Q: The target is a bacterial Dabb family protein: MIYHQVRLALRPDAPADQVQHVLGLMRELGDKLDVVEYHLVGRDLSDDFEYGAIYALKDVDAYRTYMYDPLHRQIDSLGLPLVANMTSHDLTDDPDPEIDAKIAQVHSDRFTDHPELLDLVGGLGSYEGSGVPDGDAPKSA

The starting design is a 92-residue minibinder: KKKKKDDDDDDDDEKEESENKFENTFKILLSMFKFYVKKFKKAIKKIKDDDDDDSEDDEEKIAKLGEEFFTFMMKLIYILLRILLKNIEKNQ

Co-folded model of the target and the binder:
Amino acid sequence: MIYHQVRLALRPDAPADQVQHVLGLMRELGDKLDVVEYHLVGRDLSDDFEYGAIYALKDVDAYRTYMYDPLHRQIDSLGLPLVANMTSHDLTDDPDPEIDAKIAQVHSDRFTDHPELLDLVGGLGSYEGSGVPDGDAPKSA
Amino acid sequence: KKKKKDDDDDDDDEKEESENKFENTFKILLSMFKFYVKKFKKAIKKIKDDDDDDSEDDEEKIAKLGEEFFTFMMKLIYILLRILLKNIEKNQ
């Protein structure tokens, strides 16, 4: 299992109706995809983030299917402009010693296949995430 | 943390946001480059450590990895040029 988690801090000027629309799309993504075994989209109860999500994915193939779905891309296009700061975190019990590199490959492929995604992610005030080689640069949710 | 009540801050905020976007995007590209270099080195090591006496087979596998690395580097260069052109347009 791979538990893909995101935490979102919104821009101060983010319209509340647009935020709720994108959160609704994030729930729809979890309902739509058979590869999502469990999902939660809700409030983050910290001082630093306002919302978050978790998606439970069986393996890297499921992770790739989730990341490449057209609805995920729509969520990125509509949602990332509303976000000031984001974290992405992957937790796994998969024994594959190469699973981190396989996840990083999914993100690398997405940025090369969809260079406009870099514009969206680059617009964030801060972005922290896992799955990047050497652990420094963020990945999209 | 933001507060832009003064006109003097608007130009600085736009320039700082543009510089931050370029820096963030370049960091992602650099991380993708570092990832692929690490993957390439690991693949070469695995070929050599697989304990074969067939150096011709090793050379063919390494040449194929070189082609994949070159293709990836061309994609990164294209994306970097696209980002640089957008940054030049914004600074006009």

How does it sit?

A: Its first helix lies along a helical stretch of the target and the loop that follows. Binder I28, M32 and F35 form a nonpolar strip against target residues including L118, F111 and A104. From the second helix, R82 and K86 form salt bridges with target D119. Every structure and binding effect here is a computational prediction, not a measurement. Residues we mention from 98 upward are the target's, and lower numbers are the binder's.

Q: The first step makes three replacements in the first helix: N20F, M32L and K39Q. N20 grazes G122, M32 rests against S108 and F111, and K39 hydrogen-bonds to Q105. Does predicted binding survive intact?

A: No, it weakens sharply, and no reliable placement emerges. Branched leucine may fit less well than flexible methionine, but any of the three could be responsible.

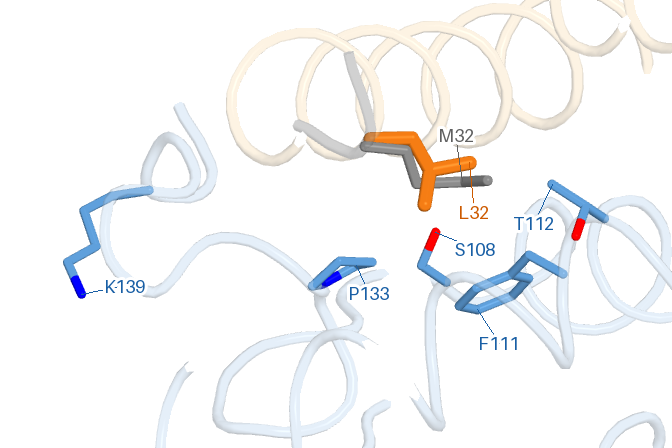
M32L near target S108 and F111, with the old side chain gray, the new one orange and target residues blue. In every panel, a dashed line is a polar contact in that particular model; some don't hold up in repeat predictions, and the text doesn't count them.

Q: Next come F35I and K86R. F35 covers A101, A104, Q105, S108 and P133, while K86 pairs with D119. Is this a predicted upgrade over the running best, still the starting design?

A: No, it's a downgrade, with an uncertain binding position. Arginine keeps the positive charge, so losing the flat ring at 35 is the likelier cause, though it isn't tested alone.

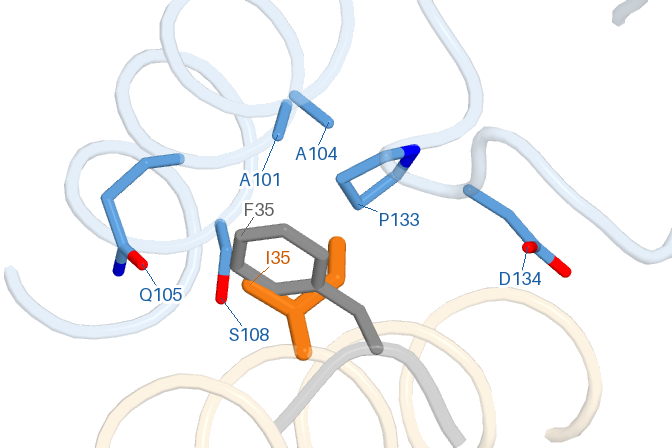
F35I near target A101, A104, Q105 and P133.

Q: N24 touches G122 and hydrogen-bonds to the backbone of G122 and L124. Would N24K help or hurt the modelled interaction?

A: Hurt, badly, leaving no dependable pose. Asparagine's short amide probably suits the exposed backbone where the target helix ends, and a long, charged lysine cannot reproduce that geometry.

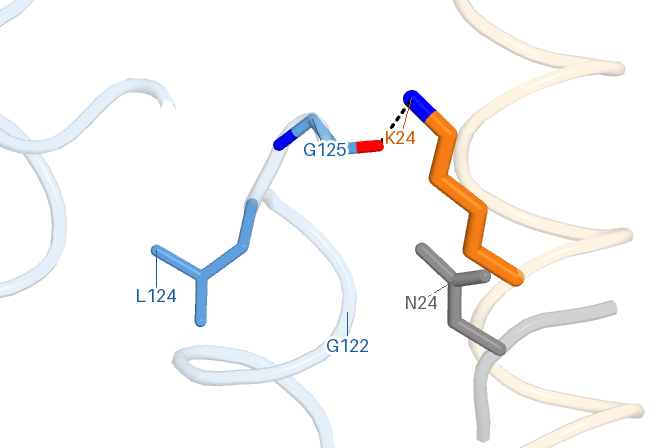
N24K beside target G122, L124 and G125.

Q: Now take S31N, M32L and R82N. S31 skims the loop around P133, and M32 meets S108 and F111. R82 touches P115, bonds to its backbone and pairs with D119. Do these tend to improve or spoil predicted binding?

A: They tend to spoil it, and the placement becomes unclear. Asparagine at 82 cannot form a salt bridge, and M32L again features in a loss, but their effects can't be separated.

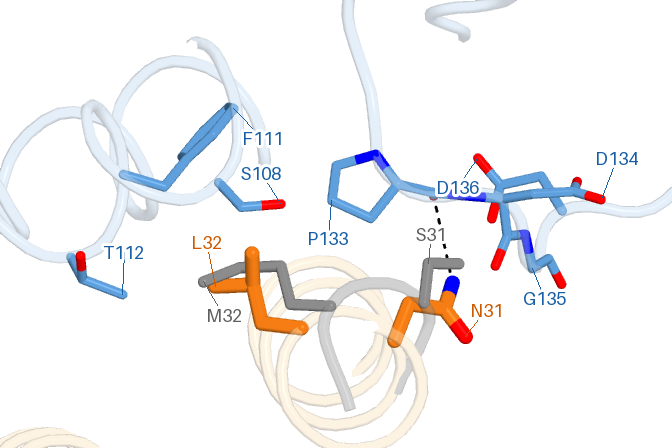
M32L and S31N near target S108, F111 and P133.

Q: N87, in the second helix, has no lasting contact with the target. Choose a label for the predicted effect of N87F: beneficial, detrimental or neutral.

A: Beneficial, so it enters the running best. F87 also stays off the target, although S31 gains a hydrogen bond to the P133 backbone. The effect may be indirect, as the contacts at 87 don't explain it.

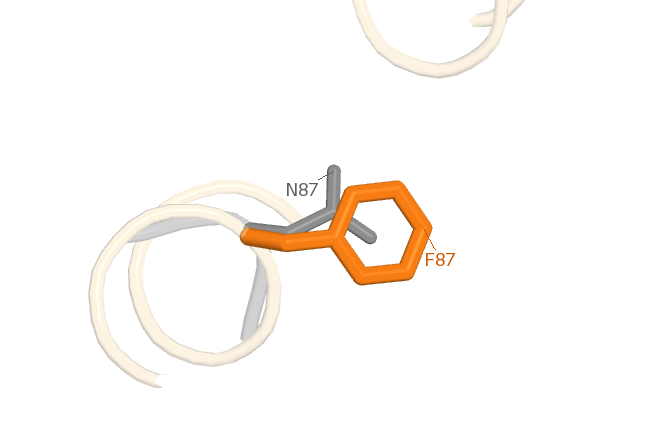
N87F, with no target residue close enough to be drawn.

Q: The next step combines E23K, K34N and I79Q. E23 is clear of the target, K34 brushes D134 and D136, and I79 leans on T112 and P115. Is the result predicted to be a weaker binder?

A: Not weaker but stronger, and all three carry forward. Q79 keeps touching P115 and hydrogen-bonds to the F111 backbone. K23 and N34 make no persistent contact, while K38 gains a salt bridge with D136. These polar links may help, but no single replacement can take the credit.

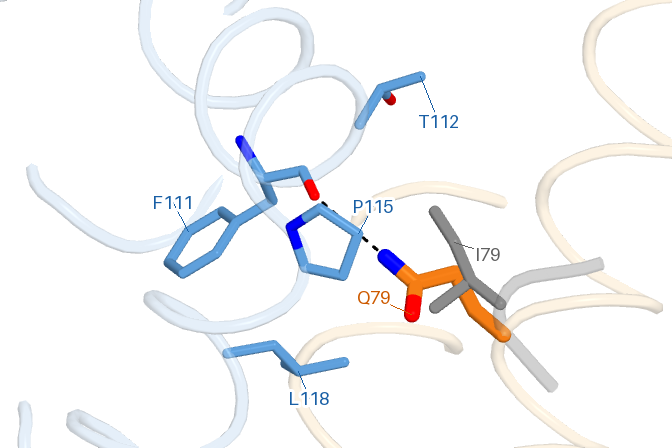
I79Q near target F111, T112 and P115.

Q: In the running best, F35 lies against A101, A104, Q105 and S108. Does computed binding come through F35H intact?

A: Yes, intact but about the same, so it isn't adopted. Histidine keeps A101, A104 and Q105, loses S108 and adds a hydrogen bond to Q105. A smaller, polar ring apparently trades some packing for that bond.

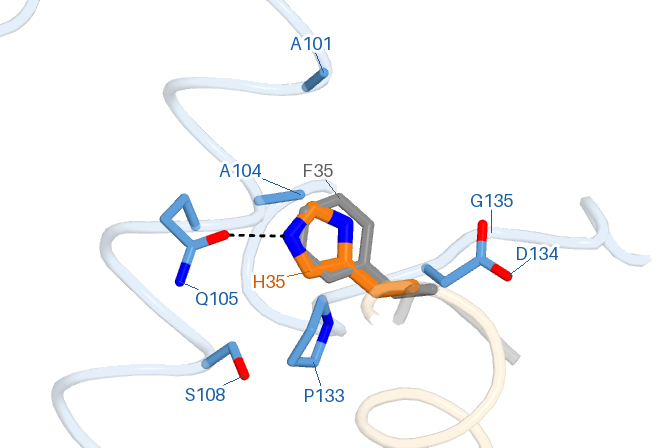
F35H near target A101, A104, Q105 and S108.

Q: K21 lies against D119 and G122. Is K21Q an upgrade in predicted binding?

A: No, it's a sideways move, and K21 stays. Glutamine still touches G122 and hydrogen-bonds to the D119 backbone, which suggests that a positive charge is dispensable here.

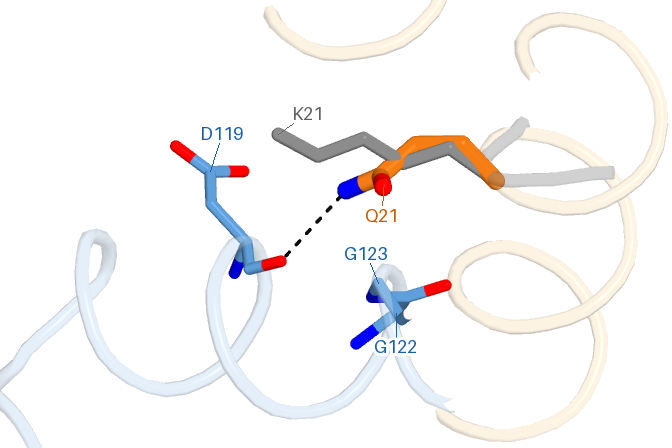
K21Q beside target D119, G122 and G123.

Q: Now K21H comes with Y36T. K21 has those same contacts, and Y36 hydrogen-bonds to Q105. Would the pair help or hurt the predicted interaction?

A: Hurt. H21 keeps both neighbors and bonds to the D119 backbone, but T36 loses touch with the target, and the K38 bridge to D136 disappears. Since H21 behaves much like the tolerated glutamine, the missing contact at 36 is the more plausible cause.

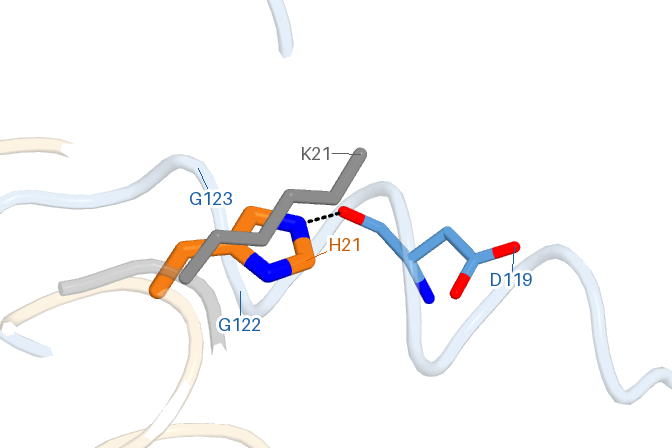
K21H beside target D119, G122 and G123.

Q: Consider N34I, K39Y and K42M. N34 has no regular partner, K39 bonds to Q105, and K42 forms a salt bridge with E98. Do they improve or spoil modelled binding?

A: They spoil it severely. I34 and Y39 find no stable contact, and M42 only grazes E98. The binder shifts, with M32 leaving P133 and F35 leaving Q105 and S108. The lysines' polar links may hold this end of the helix in place.

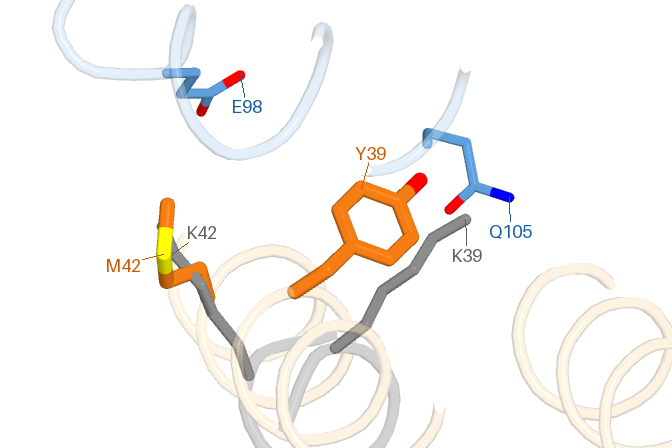
K42M and K39Y near target E98 and Q105.

Q: Next are Y36F, K38N and Q79P. Y36 bonds to Q105, K38 touches G135 and pairs with D136, and Q79 touches P115 and bonds to the F111 backbone. Is the predicted effect beneficial, detrimental or neutral?

A: Strongly detrimental, with no trustworthy pose. The replacements remove a hydroxyl, remove a charge and put proline into a helix, where it lacks the usual backbone hydrogen bond. Any of these could contribute.

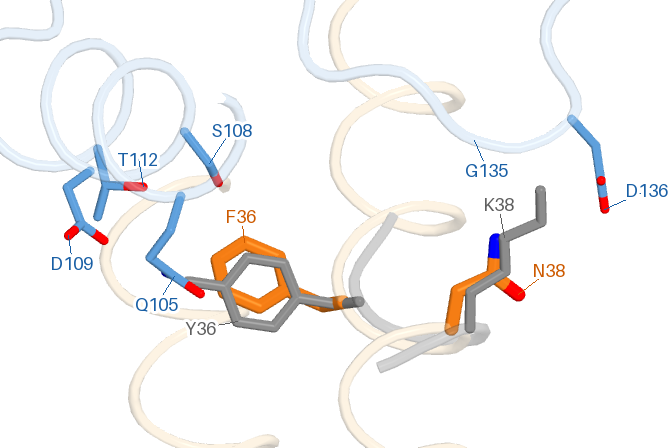
Y36F and K38N near target Q105, G135 and D136, with the variant laid onto the earlier design's pose.

Q: What about I28M, N34S and K39L? I28 nestles against F111, L118 and V121, N34 is free, and K39 bonds to Q105. Do they make a weaker binder in the prediction?

A: Yes, much weaker, and its position is unresolved. Methionine may fit the hydrophobic patch less snugly, and leucine's side chain cannot hydrogen-bond to Q105. Every loss of K39 has accompanied a large drop, though always alongside other changes.

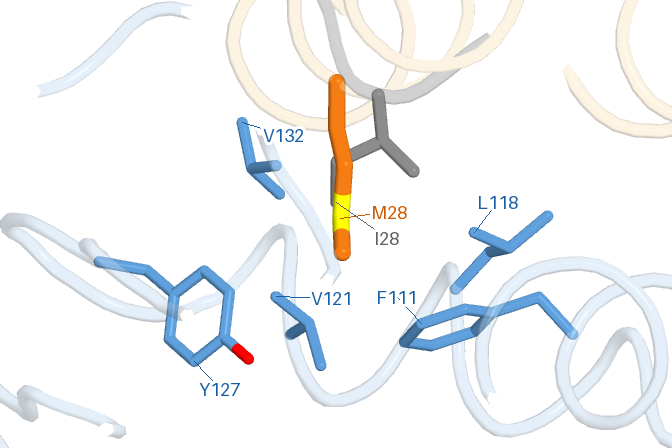
I28M near target F111, L118 and V121.

Q: F35H returns with Y36N and D58K. F35 covers A101, A104, Q105 and S108, Y36 bonds to Q105, and D58, in the second helix, is off the target. Does predicted binding hold up?

A: Yes, and it improves, so all three join the running best. H35 touches A101, A104 and Q105 and bonds to Q105, N36 bonds to S108, and K39 now also leans on Q105. K58 makes no contact. Q79 loses its backbone bond, and R82 stops resting on P115. Because F35H alone was neutral, the gain probably needs a partner, perhaps N36 bonding to the serine that histidine leaves uncovered.

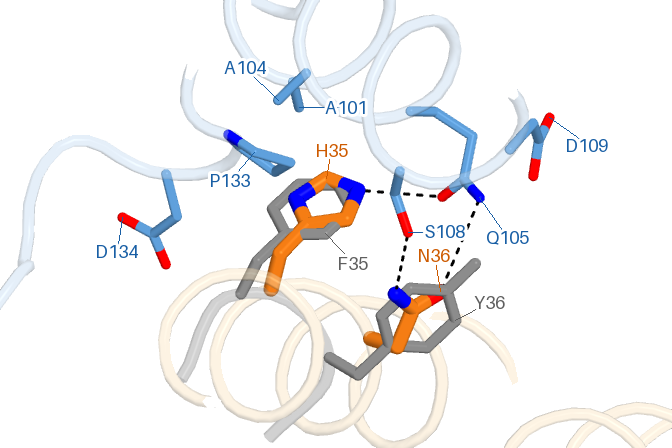
F35H and Y36N near target A104, Q105 and S108.

Q: S31 now touches P133, and K86 still pairs with D119. Are S31N and K86R together a predicted upgrade?

A: No, a sideways move, and neither is kept. N31 touches P133 and D134, and R86 preserves the salt bridge, so either positive side chain seems to serve. Tolerance here also points toward their companions as the causes of the earlier losses, although the background has changed.

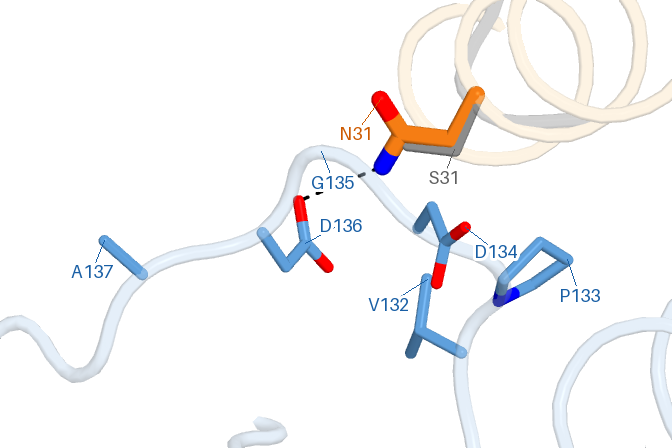
S31N beside target P133 and D134.

Q: Back in the first helix, T25 touches L118, while K27 has no settled contact. Would T25I with K27Y help or hurt computed binding?

A: Help, and both carry forward. I25 meets L118 and G122. Y27 lies against V132, A137 and P138 and hydrogen-bonds to the A137 backbone. K23 reaches S140, and S31 and N34 reach D134, while M32 loses P133. Isoleucine plausibly suits the nonpolar L118, and tyrosine offers the loop both a ring and a hydroxyl, but their shares are unknown.

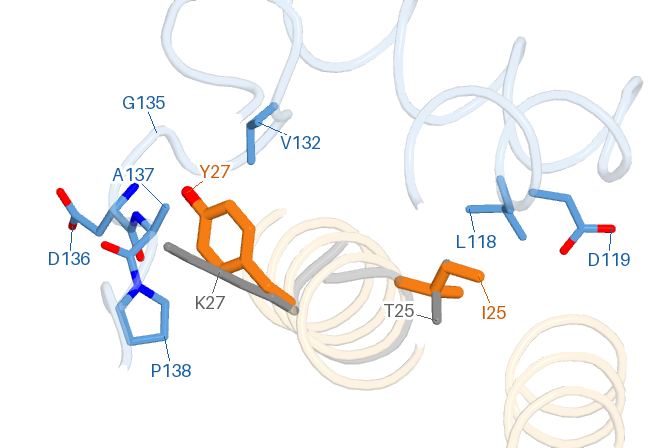
K27Y and T25I near target L118, V132, A137 and P138.

Q: N20 only brushes G122. Does N20H tend to improve or spoil predicted binding?

A: It seems to do neither, so N20 stays. Histidine touches G125 and bonds to the backbone of L124 and G125. M32 regains P133, while K23 loses S140. Bonds at this exposed edge may merely replace bonds to water.

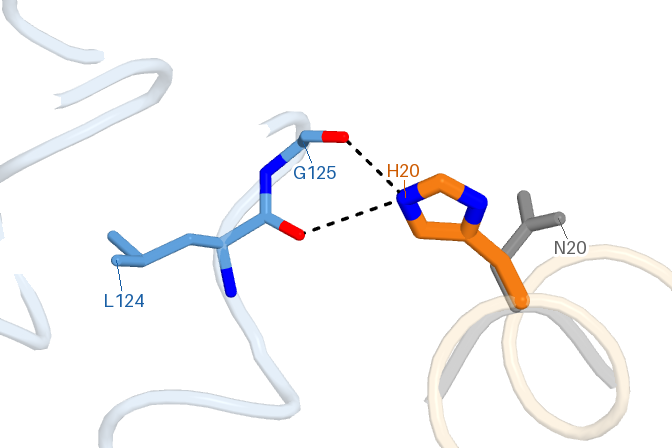
N20H beside target L124 and G125.

Q: M32 rests against S108 and F111. Which label fits the prediction for M32W: beneficial, detrimental or neutral?

A: Detrimental, by a large margin. Tryptophan keeps those neighbors, adds A104, H107, G131, V132 and P133, and bonds to the G131 backbone. Elsewhere, K46 pairs with E98, K75 pairs with D113 and S31 meets P133. However, K23 loses S140, and S31 and N34 lose D134. The bulky ring may disturb how the loop sits, so a wider footprint need not mean a better fit.

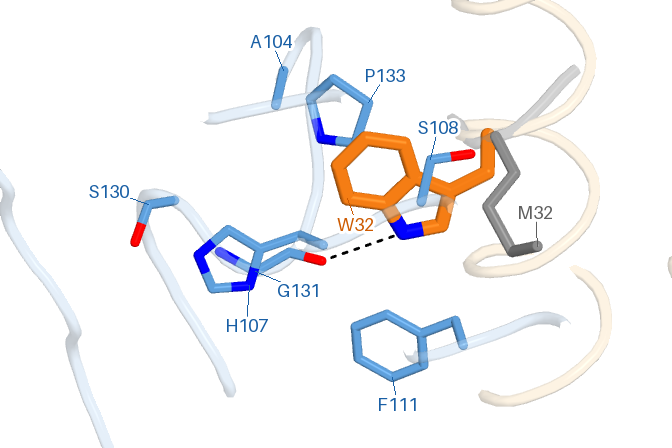
M32W among target A104, H107, F111, G131 and P133.

Q: Take K21A, M32T and H35M. K21 touches D119 and G122, and M32 touches S108 and F111. H35 meets A101, A104, Q105 and P133 and bonds to Q105. Is this binder predicted to be weaker?

A: Yes, far weaker, with no convincing placement. Threonine shortens the side chain at 32, methionine removes the ring at 35, and alanine trims the reach at 21. The first two echo earlier losses, but the blame can't be divided.

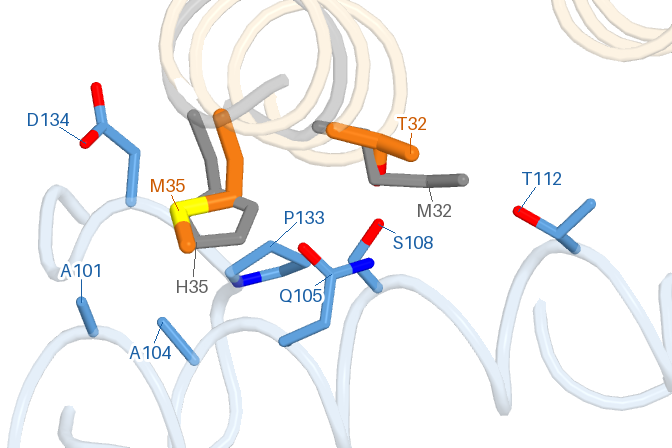
H35M and M32T near target A101, A104, Q105 and S108.

Q: Which design is best overall?

A: The one carrying E23K, T25I, K27Y, K34N, F35H, Y36N, D58K, I79Q and N87F. Its modelled interface is confident, and its predicted binding is far better than the starting design's. Its sequence is: KKKKKDDDDDDDDEKEESENKFKNIFYILLSMFNHNVKKFKKAIKKIKDDDDDDSEDKEEKIAKLGEEFFTFMMKLIYQLLRILLKFIEKNQ

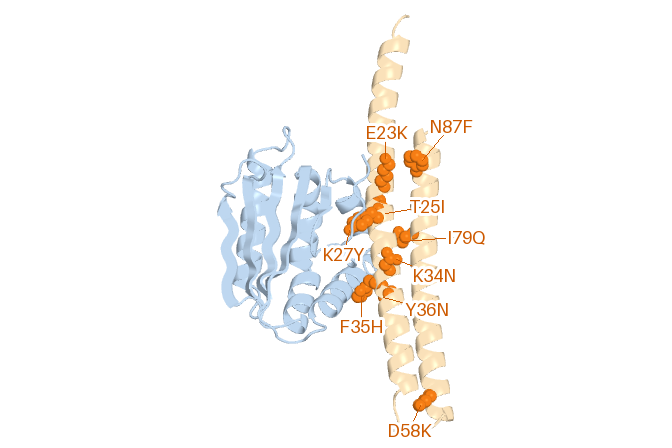
The whole final complex, with the target pale blue, the binder pale orange and side chains that differ from the start as orange spheres.

Q: What does this target want from a binder?

A: The predictions favor a nonpolar center, with I25, I28, L29 and M32 covering the patch around target F111, L118 and V121. Methionine is preferred at 32, where every variant with leucine, threonine or tryptophan fares worse. Position 35 appears to want a ring, either phenylalanine or histidine, and Y27 suits the loop around A137 and P138.

Around that center, they favor well-placed polar groups: N24 for the backbone at G122 and L124, H35 and K39 for Q105, and N36 for S108. Positive side chains at 82 and 86 meet D119, and K38 meets the acidic loop, at D134 in the final design. Positions 20, 21 and 31 tolerate some polar alternatives.

The clearest things to avoid are lysine at 24 and tryptophan at 32. On evidence from combined replacements, the predictions also discourage giving up K39, removing the ring at 35 and putting proline at 79.